# A nanobody against baculovirus late expression factor 11

Target, late expression factor 11 from an Alphabaculovirus (possibly one domain of it): MWLFKYGSHNINVYYLNQYYFFKSDEIKLLGSKIKNLHKYRTMRTILNEHEHIDVDHVLVYLNCFTDTEDIQNFILTKVYDVILNKKTY

Starting binder, a 126-residue nanobody: QVQLQESGGGLVQAGGSLTLSCAVSGLTDDILSLGWFRQAPGKEREFVAAILLISGRTYYTDSVKGRFTISRDNAKNTVFLQMNSLKPEDTAVYYCAAADLYGGISAWDRGEADYWGQGTQVTVSS

Predicted structure:
């Protein structure tokens, strides 16, 4: 398990069998300017039903907002790079 | 409405290569990923490969890693499965499939998809 900091936010990440898993309660705190209300409501239901979600669902959730491009890039680049480098020599 | 049409199946010698194509129409923003399953006679349908539409990340079942490559042509809404070093065990009907966001964690690993093509036969002879 890895802990990343993004501004004031904590992002715990588990990596298992090629998948990244995130804590739904931490992901729900990201984003504020909704651009797709229907998908946002669906994704909130999914996040409320699962304690952990995979990176694929995290990206769909974050893409419901106009103000999350930087954290999407953080997840896709820096989080992946740190975890993969620490797991491979 | 999502529609999936496979092509490119056929008969090939062991060690050979084959490329499957899937023409995709009617994609909605609820579709998370596209991928391939296969089913041999008398066996359960099994996951082969998937590509996530937002990030471009790819996933493979262990038995095809290093031999198969999934890719997408965004301009043509086409998904490809490049199959190299084919084995008789790869003989199956191959289905193009799409998964939406309403599924749970890693639906592809659980053999789940929401939309299916008709399938294309791949036969690998020894």
């Amino acid at each position: 398990m890895w802990l990343f900091k993004y501004g004031s936010h904590n992002i715990n990440v588990y990596y298992l069998n090629q998948y990244y898993f995130f804590k739904s309660d931490e992901i729900k705190l990201l984003g504020s300017k909704i651009k797709n209300l229907h998908k946002y409501r669906t994704m909130r239901t999914i996040l409320n039903e699962h304690e952990h979600i995979d990176v694929d669902h995290v990206l769909v959730y974050l893409n419901c907002f106009t103000d999350t491009e930087d954290i999407q890039n953080f997840i896709l680049t820096k989080v992946y790079d740190v975890i993969l480098n620490k797991k491979t020599y | 409405q999502v529609q999936l049409q496979e092509s490119g199946g056929g008969l090939v010698q062991a060690g050979g290569s084959l490329t499957l194509s899937c023409a995709v129409s009617g994609l909605t923003d609820d579709i998370l990923s596209l991928g391939w399953f296969r089913q041999a006679p008398g066996k359960e349908r099994e996951f082969v490969a998937a590509i996530l539409l937002i990030s471009g990340r790819t996933y493979y079942t262990d038995s095809v890693k290093g031999r198969f490559t999934i890719s997408r042509d965004n301009a043509k809404n086409t998904v490809f499965l490049q199959m190299n070093s084919l084995k008789p065990e790869d003989t199956a009907v191959y289905y193009c499939a799409a998964a939406d966001l309403y599924g749970g964690i890693s639906a592809w690993d659980r053999g789940e998809a929401d939309y299916w093509g008709q399938g294309t036969q791949v036969t690998v002879s020894s």

The site spans a target strand (Tyr19 to Phe21), a loop (Ile53 and Asp54) and helices bearing Lys39, Asp56, His57 and Tyr80. The binder's CDR1 starts out near target Lys39, CDR2 lies over Asp56 and reaches Tyr80, and CDR3 stretches from Thr42 to Tyr19. Residues are numbered sequentially along each chain, not by an antibody scheme.

All structures and outcomes here are computed rather than measured, so real binding may differ. Each step mutates the running best binder and is compared with it.

## The binder loops around target Lys39, Asp54 and Tyr20

Step 1 puts tryptophan in place of Ile105 and isoleucine in place of Ser106, both in CDR3, and is predicted to be neutral. Ile105 rests against target Phe21, Ile53 and Asp54, whereas tryptophan only grazes His52 and Asp54. Position 106 loses its hydrogen bond to the target's Asp54 backbone region. Binder Ile54 gains contact with target Asp56, which may compensate, but the starting design remains the running best.

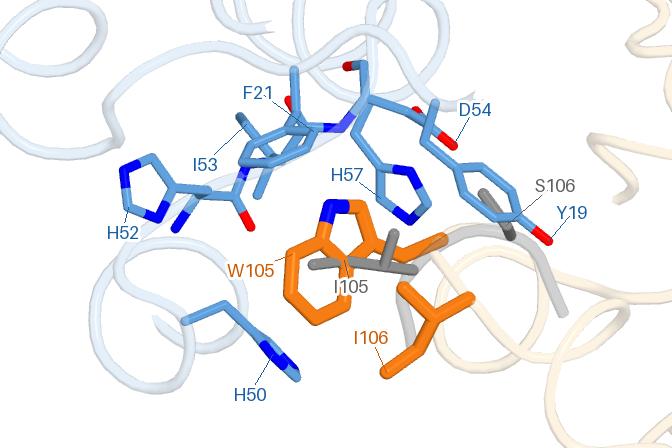
Tryptophan in place of Ile105 and isoleucine in place of Ser106 near target Phe21, His52 and Asp54, with old side chains gray, new ones orange and target residues blue. Dashes in these pictures mark polar contacts in a single prediction; the text follows the consensus of the predictions, so the two can differ.

Step 2, with proline in place of Asp29 in CDR1 and glutamate in place of Leu101 in CDR3, ranks far worse. Asp29 makes a salt bridge and a backbone hydrogen bond with target Lys39. Leu101 lies against target Lys39 and Met43, with a backbone hydrogen bond to His57. The variant cannot be placed reliably, so its contacts are unknown. Burying a charge could be costly, as could stiffening CDR1.

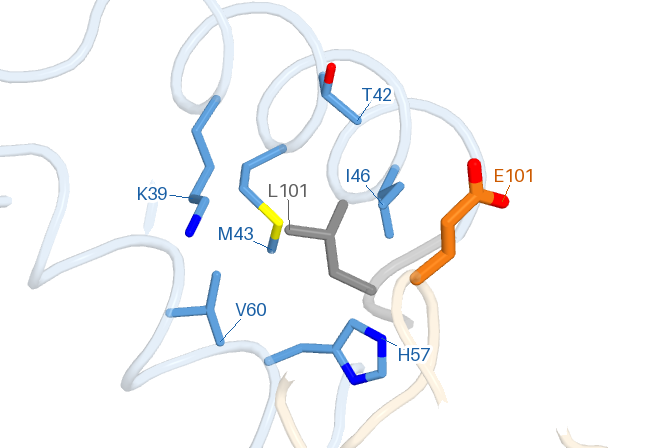
Glutamate in place of Leu101, laid onto the earlier pose near target Lys39, Met43 and His57.

In step 3, lysine in place of Arg57 in CDR2 is predicted to be harmless but no improvement. Arginine touches target Tyr20 and Tyr80, while lysine keeps only Tyr20. Arginine's contact with Tyr80 apparently adds little.

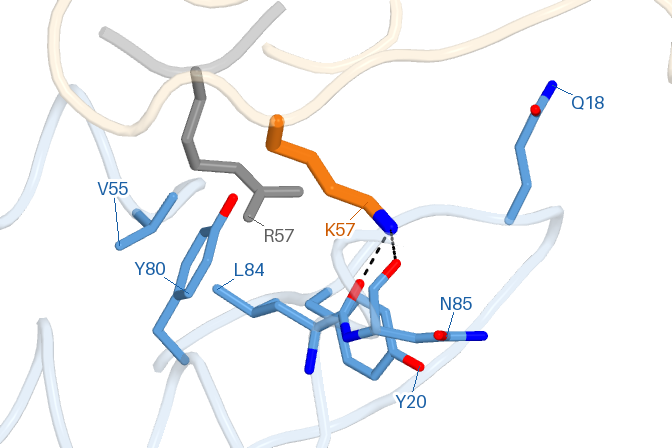
Lysine in place of Arg57, beside target Tyr20 and Tyr80.

Step 4 brings tyrosine in place of Asp29 and asparagine in place of Leu101, and the pair is predicted to be strongly deleterious. The model finds no trustworthy arrangement for the complex. As in step 2, both the salt bridge to target Lys39 and the nonpolar side chain beside Met43 are removed, so their effects cannot be separated.

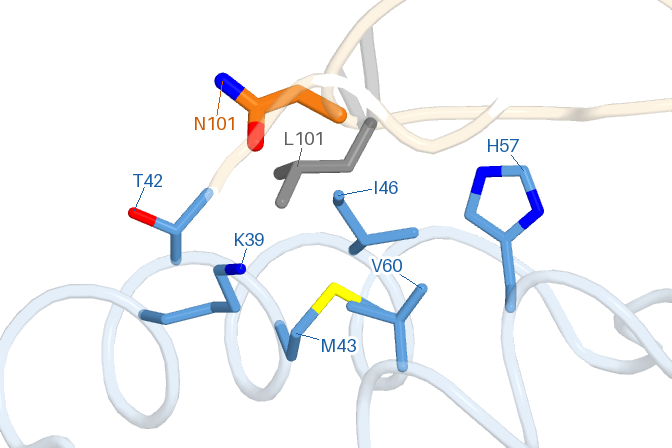
Asparagine in place of Leu101, laid onto the earlier pose near target Lys39, Met43 and His57.

With tyrosine in place of Leu101 and phenylalanine in place of Ile105, step 5 ranks worse, and its position on the target is uncertain. Rigid rings may fit poorly where the aliphatic chains meet target Met43 and Phe21. The tolerance of tryptophan at 105 in step 1 points tentatively toward position 101 as the cause.

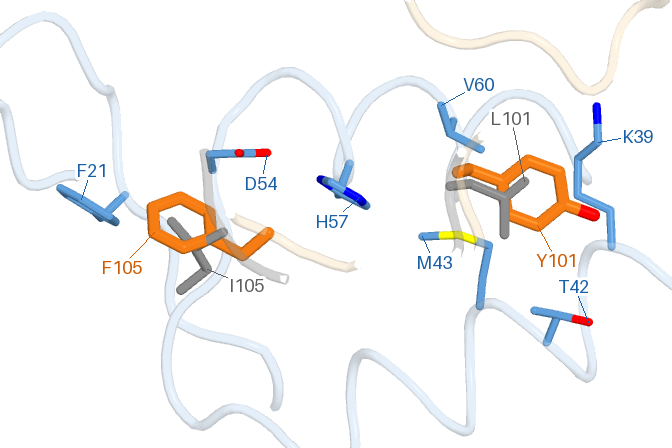
Tyrosine in place of Leu101 and phenylalanine in place of Ile105, near target Phe21, Met43 and Asp54.

Tyrosine in place of Leu52 in CDR2, step 6, ranks about the same and is not kept. Both side chains lean on target Asp56, suggesting room for a ring but no reward for one.

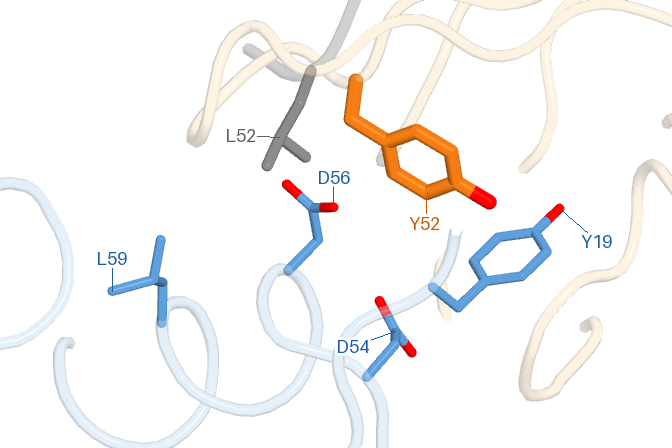
Tyrosine in place of Leu52, near target Asp54 and Asp56.

Step 7 combines tyrosine in place of Leu32 in CDR1 with alanine in place of Ile105, and is predicted to be harmful. No dependable binding geometry emerges. Tyrosine might crowd target Asp56, which Leu32 touches, or alanine might leave a gap beside target Phe21 and Ile53.

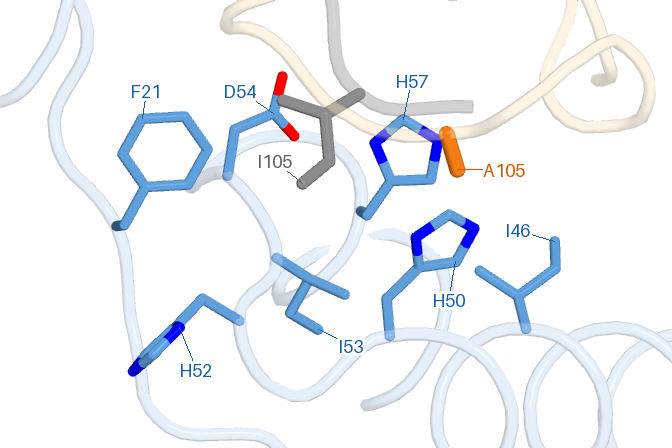
Alanine in place of Ile105, near target Phe21, Ile53 and Asp54.

Step 8, phenylalanine in place of Asp30 in CDR1 and glycine in place of Leu101, also ranks worse and leaves the placement unresolved. Asp30 only brushes target Lys39, whereas glycine removes the leucine's packing and loosens CDR3. Every variant lacking Leu101 fares badly, which suggests that it matters, although each carries a second mutation.

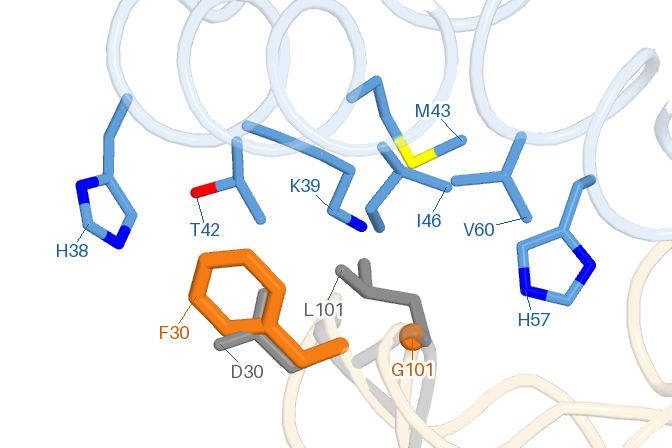
Glycine in place of Leu101 and phenylalanine in place of Asp30, laid onto the earlier pose near target Lys39, Met43 and His57.

## The target's Tyr80 helix and Tyr19 strand

Step 9 introduces glycine in place of Asp29 and isoleucine in place of Arg57. It ranks far better and becomes the running best. Glycine gives up the bonds to target Lys39, so these are dispensable here. Where arginine touches target Tyr20 and Tyr80, isoleucine settles against Val79, Tyr80 and Ile83, a hydrophobic patch suited to a branched, uncharged side chain. Binder Ser55 also gains a backbone hydrogen bond with target Tyr80, and binder Asp62 a hydrogen bond to Gln18. The new packing is a plausible explanation, though a more flexible CDR1 may contribute.

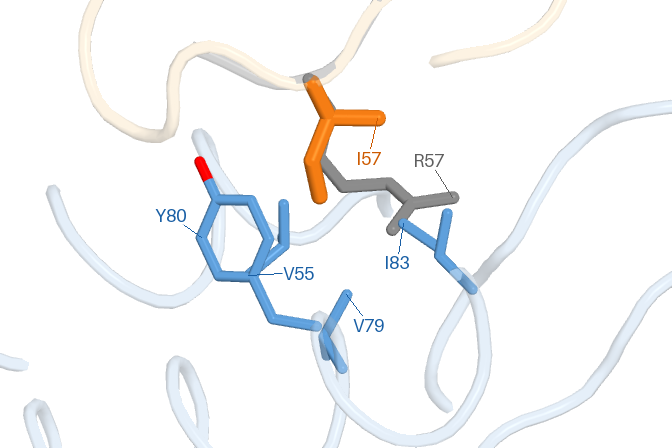
Isoleucine in place of Arg57 beside target Val79, Tyr80 and Ile83, with the old binder laid onto the new pose.

In step 10, valine in place of Ala99 and asparagine in place of Asp109, both in CDR3, are predicted to be beneficial, and both are carried forward. Neither residue at 99 holds a lasting contact with the target. Asparagine keeps aspartate's packing on target Tyr19 and adds a hydrogen bond to it, perhaps because an amide can donate as well as accept. Binder Tyr59 gains a hydrogen bond to the backbone of target Tyr20, while the Asp62 bond disappears. Valine could also help indirectly by shaping the loop.

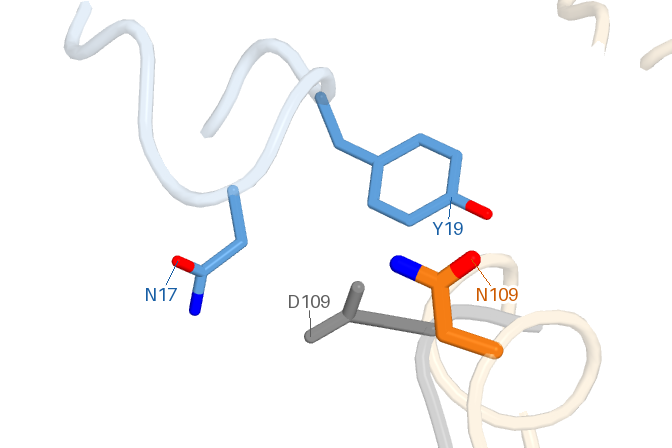
Asparagine in place of Asp109, beside target Asn17 and Tyr19.

Step 11, tyrosine in place of Leu53 in CDR2 and leucine in place of Ser106, is predicted to be very harmful. Position 53 retains its backbone hydrogen bond with target Asp56. Leucine packs against target Tyr19 and Phe21, where serine only skims Phe21. The contacts do not explain this outcome, and they show that extra packing is no guarantee of a better design.

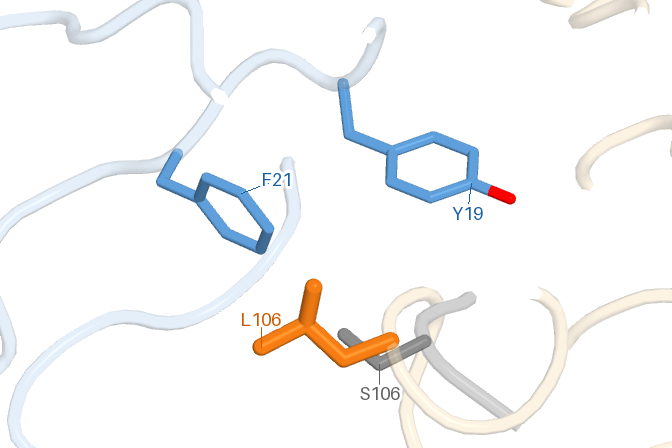
Leucine in place of Ser106, beside target Tyr19 and Phe21.

Glycine in place of Asp30 and valine in place of Ile57 make step 12 rank worse. In the running best, Asp30 supplies a salt bridge to target Lys39, and glycine loses it. Valine still touches target Tyr80 and Ile83, though with less nonpolar surface. Binder Asn109 also loses its hydrogen bond to target Tyr19. Any of these changes could be responsible.

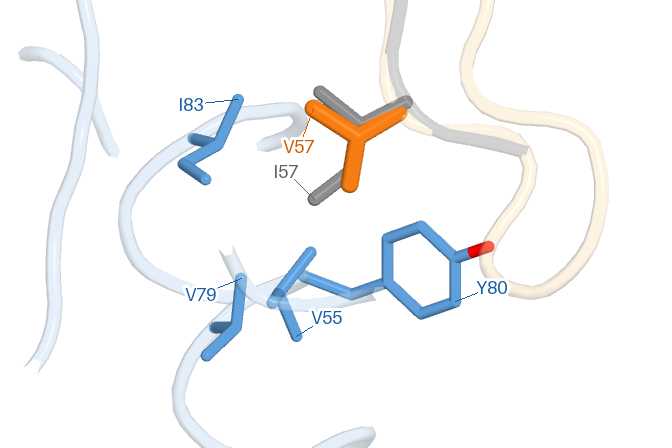
Valine in place of Ile57, near target Val79, Tyr80 and Ile83.

Step 13 has only valine in place of Asn109, and it ranks far worse. Valine preserves the packing against target Tyr19 but cannot make the side-chain hydrogen bond. Since aspartate is workable here in earlier designs, the position seems to need polarity, with asparagine's bond a likely extra benefit.

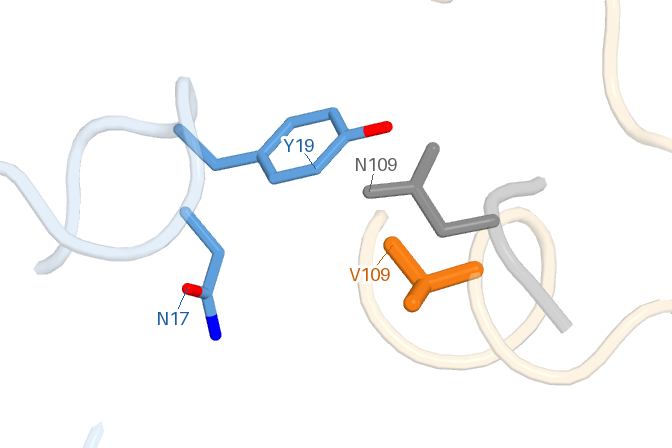
Valine in place of Asn109, beside target Asn17 and Tyr19.

## CDR2 and CDR3 around target Asp56 and His57

Leucine in place of Ile54 in CDR2, step 14, is predicted to be neutral, and isoleucine stays. Both make a backbone hydrogen bond with target Asp56 and lie against Asp56 and Leu59. The exact branching appears unimportant.

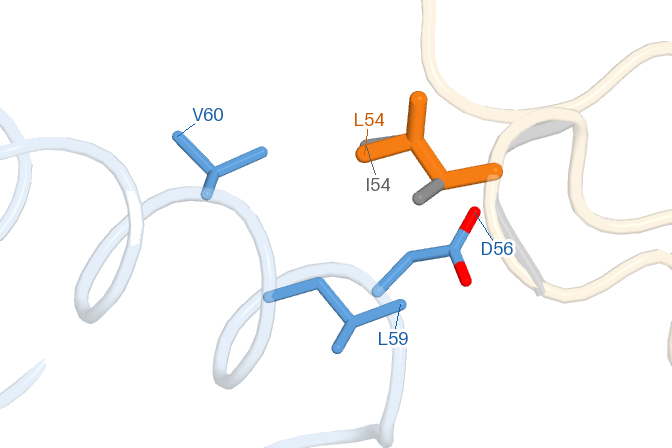
Leucine in place of Ile54, near target Asp56, Leu59 and Val60.

In step 15, glycine in place of Ser55 in CDR2 is predicted to be highly deleterious. Serine has backbone hydrogen bonds with target Asp56 and Tyr80, plus a side-chain bond to Asp56. With glycine, the model no longer settles on a reliable complex. The hydroxyl probably anchors the loop to the carboxylate, and glycine's flexibility may disturb the backbone bonds too.

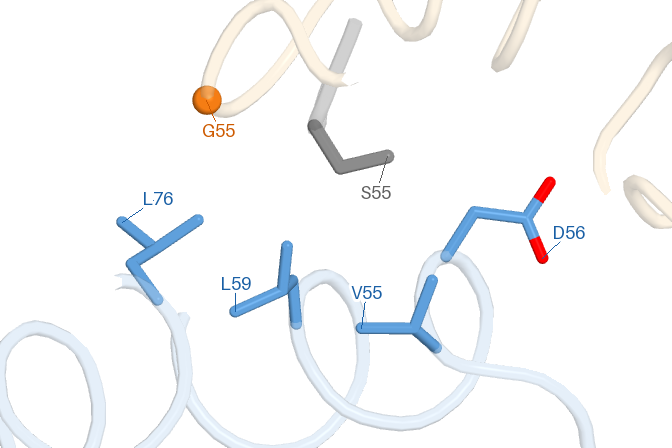
Glycine in place of Ser55, near target Val55, Asp56 and Leu59.

Step 16, isoleucine in place of Gly104 in CDR3, is predicted to be helpful and is kept. Glycine scarcely reaches target Asp54 and His57, while isoleucine lies against His50 and His57, probably filling vacant space beside their rings. Nearby, binder Leu32 shifts from target Asp56 to His57, binder Leu52 gains target Asp54, and binder Ser106 gains target Tyr19.

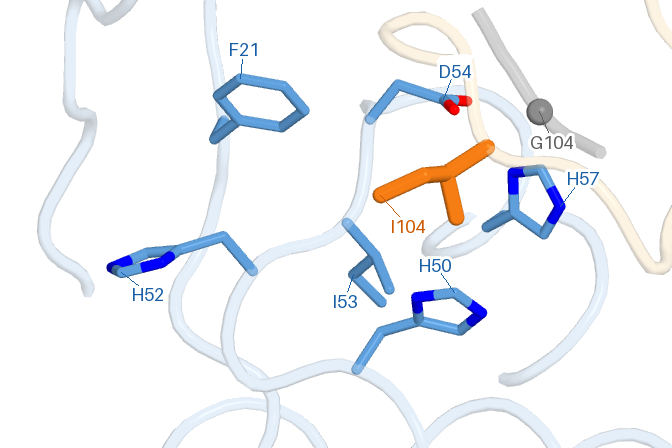
Isoleucine in place of Gly104, near target His50, Asp54 and His57.

## The whole interface

The best design overall comes from step 16 and carries Gly29, Ile57, Val99, Ile104 and Asn109. It ranks far better than the start, and its interface is predicted with confidence.

Final binder: QVQLQESGGGLVQAGGSLTLSCAVSGLTGDILSLGWFRQAPGKEREFVAAILLISGITYYTDSVKGRFTISRDNAKNTVFLQMNSLKPEDTAVYYCAAVDLYGIISAWNRGEADYWGQGTQVTVSS

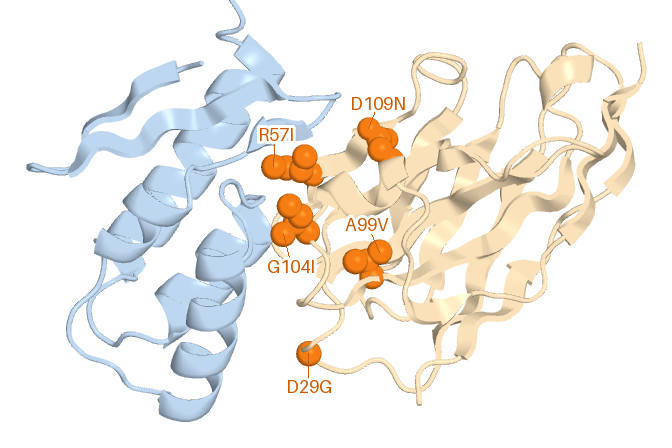
The final complex, with the target pale blue, the binder pale orange and side chains that differ from the start shown as orange spheres.

## What this target wants

The predictions favor a polar center surrounded by aliphatic packing. Target Asp56 takes backbone hydrogen bonds from binder positions 53 to 55 and a side-chain bond from Ser55. Target Tyr19 favors a polar partner, asparagine, at binder 109, and target His50 and His57 favor isoleucine over glycine at 104. These preferences rest on single mutations.

Paired mutations suggest isoleucine at binder 57 against target Val79, Tyr80 and Ile83, and aspartate at 30 facing target Lys39. They also support keeping Leu101, which finally sits against target Ile46, and Ile105 beside target Phe21. Binder Tyr59 and Tyr102 add aromatic packing but are untested. Position 52 tolerates tyrosine, and 54 tolerates leucine.

The predictions argue against glycine at 55 and valine at 109 and, less certainly, against replacing Leu101 or enlarging 53 and 106 together.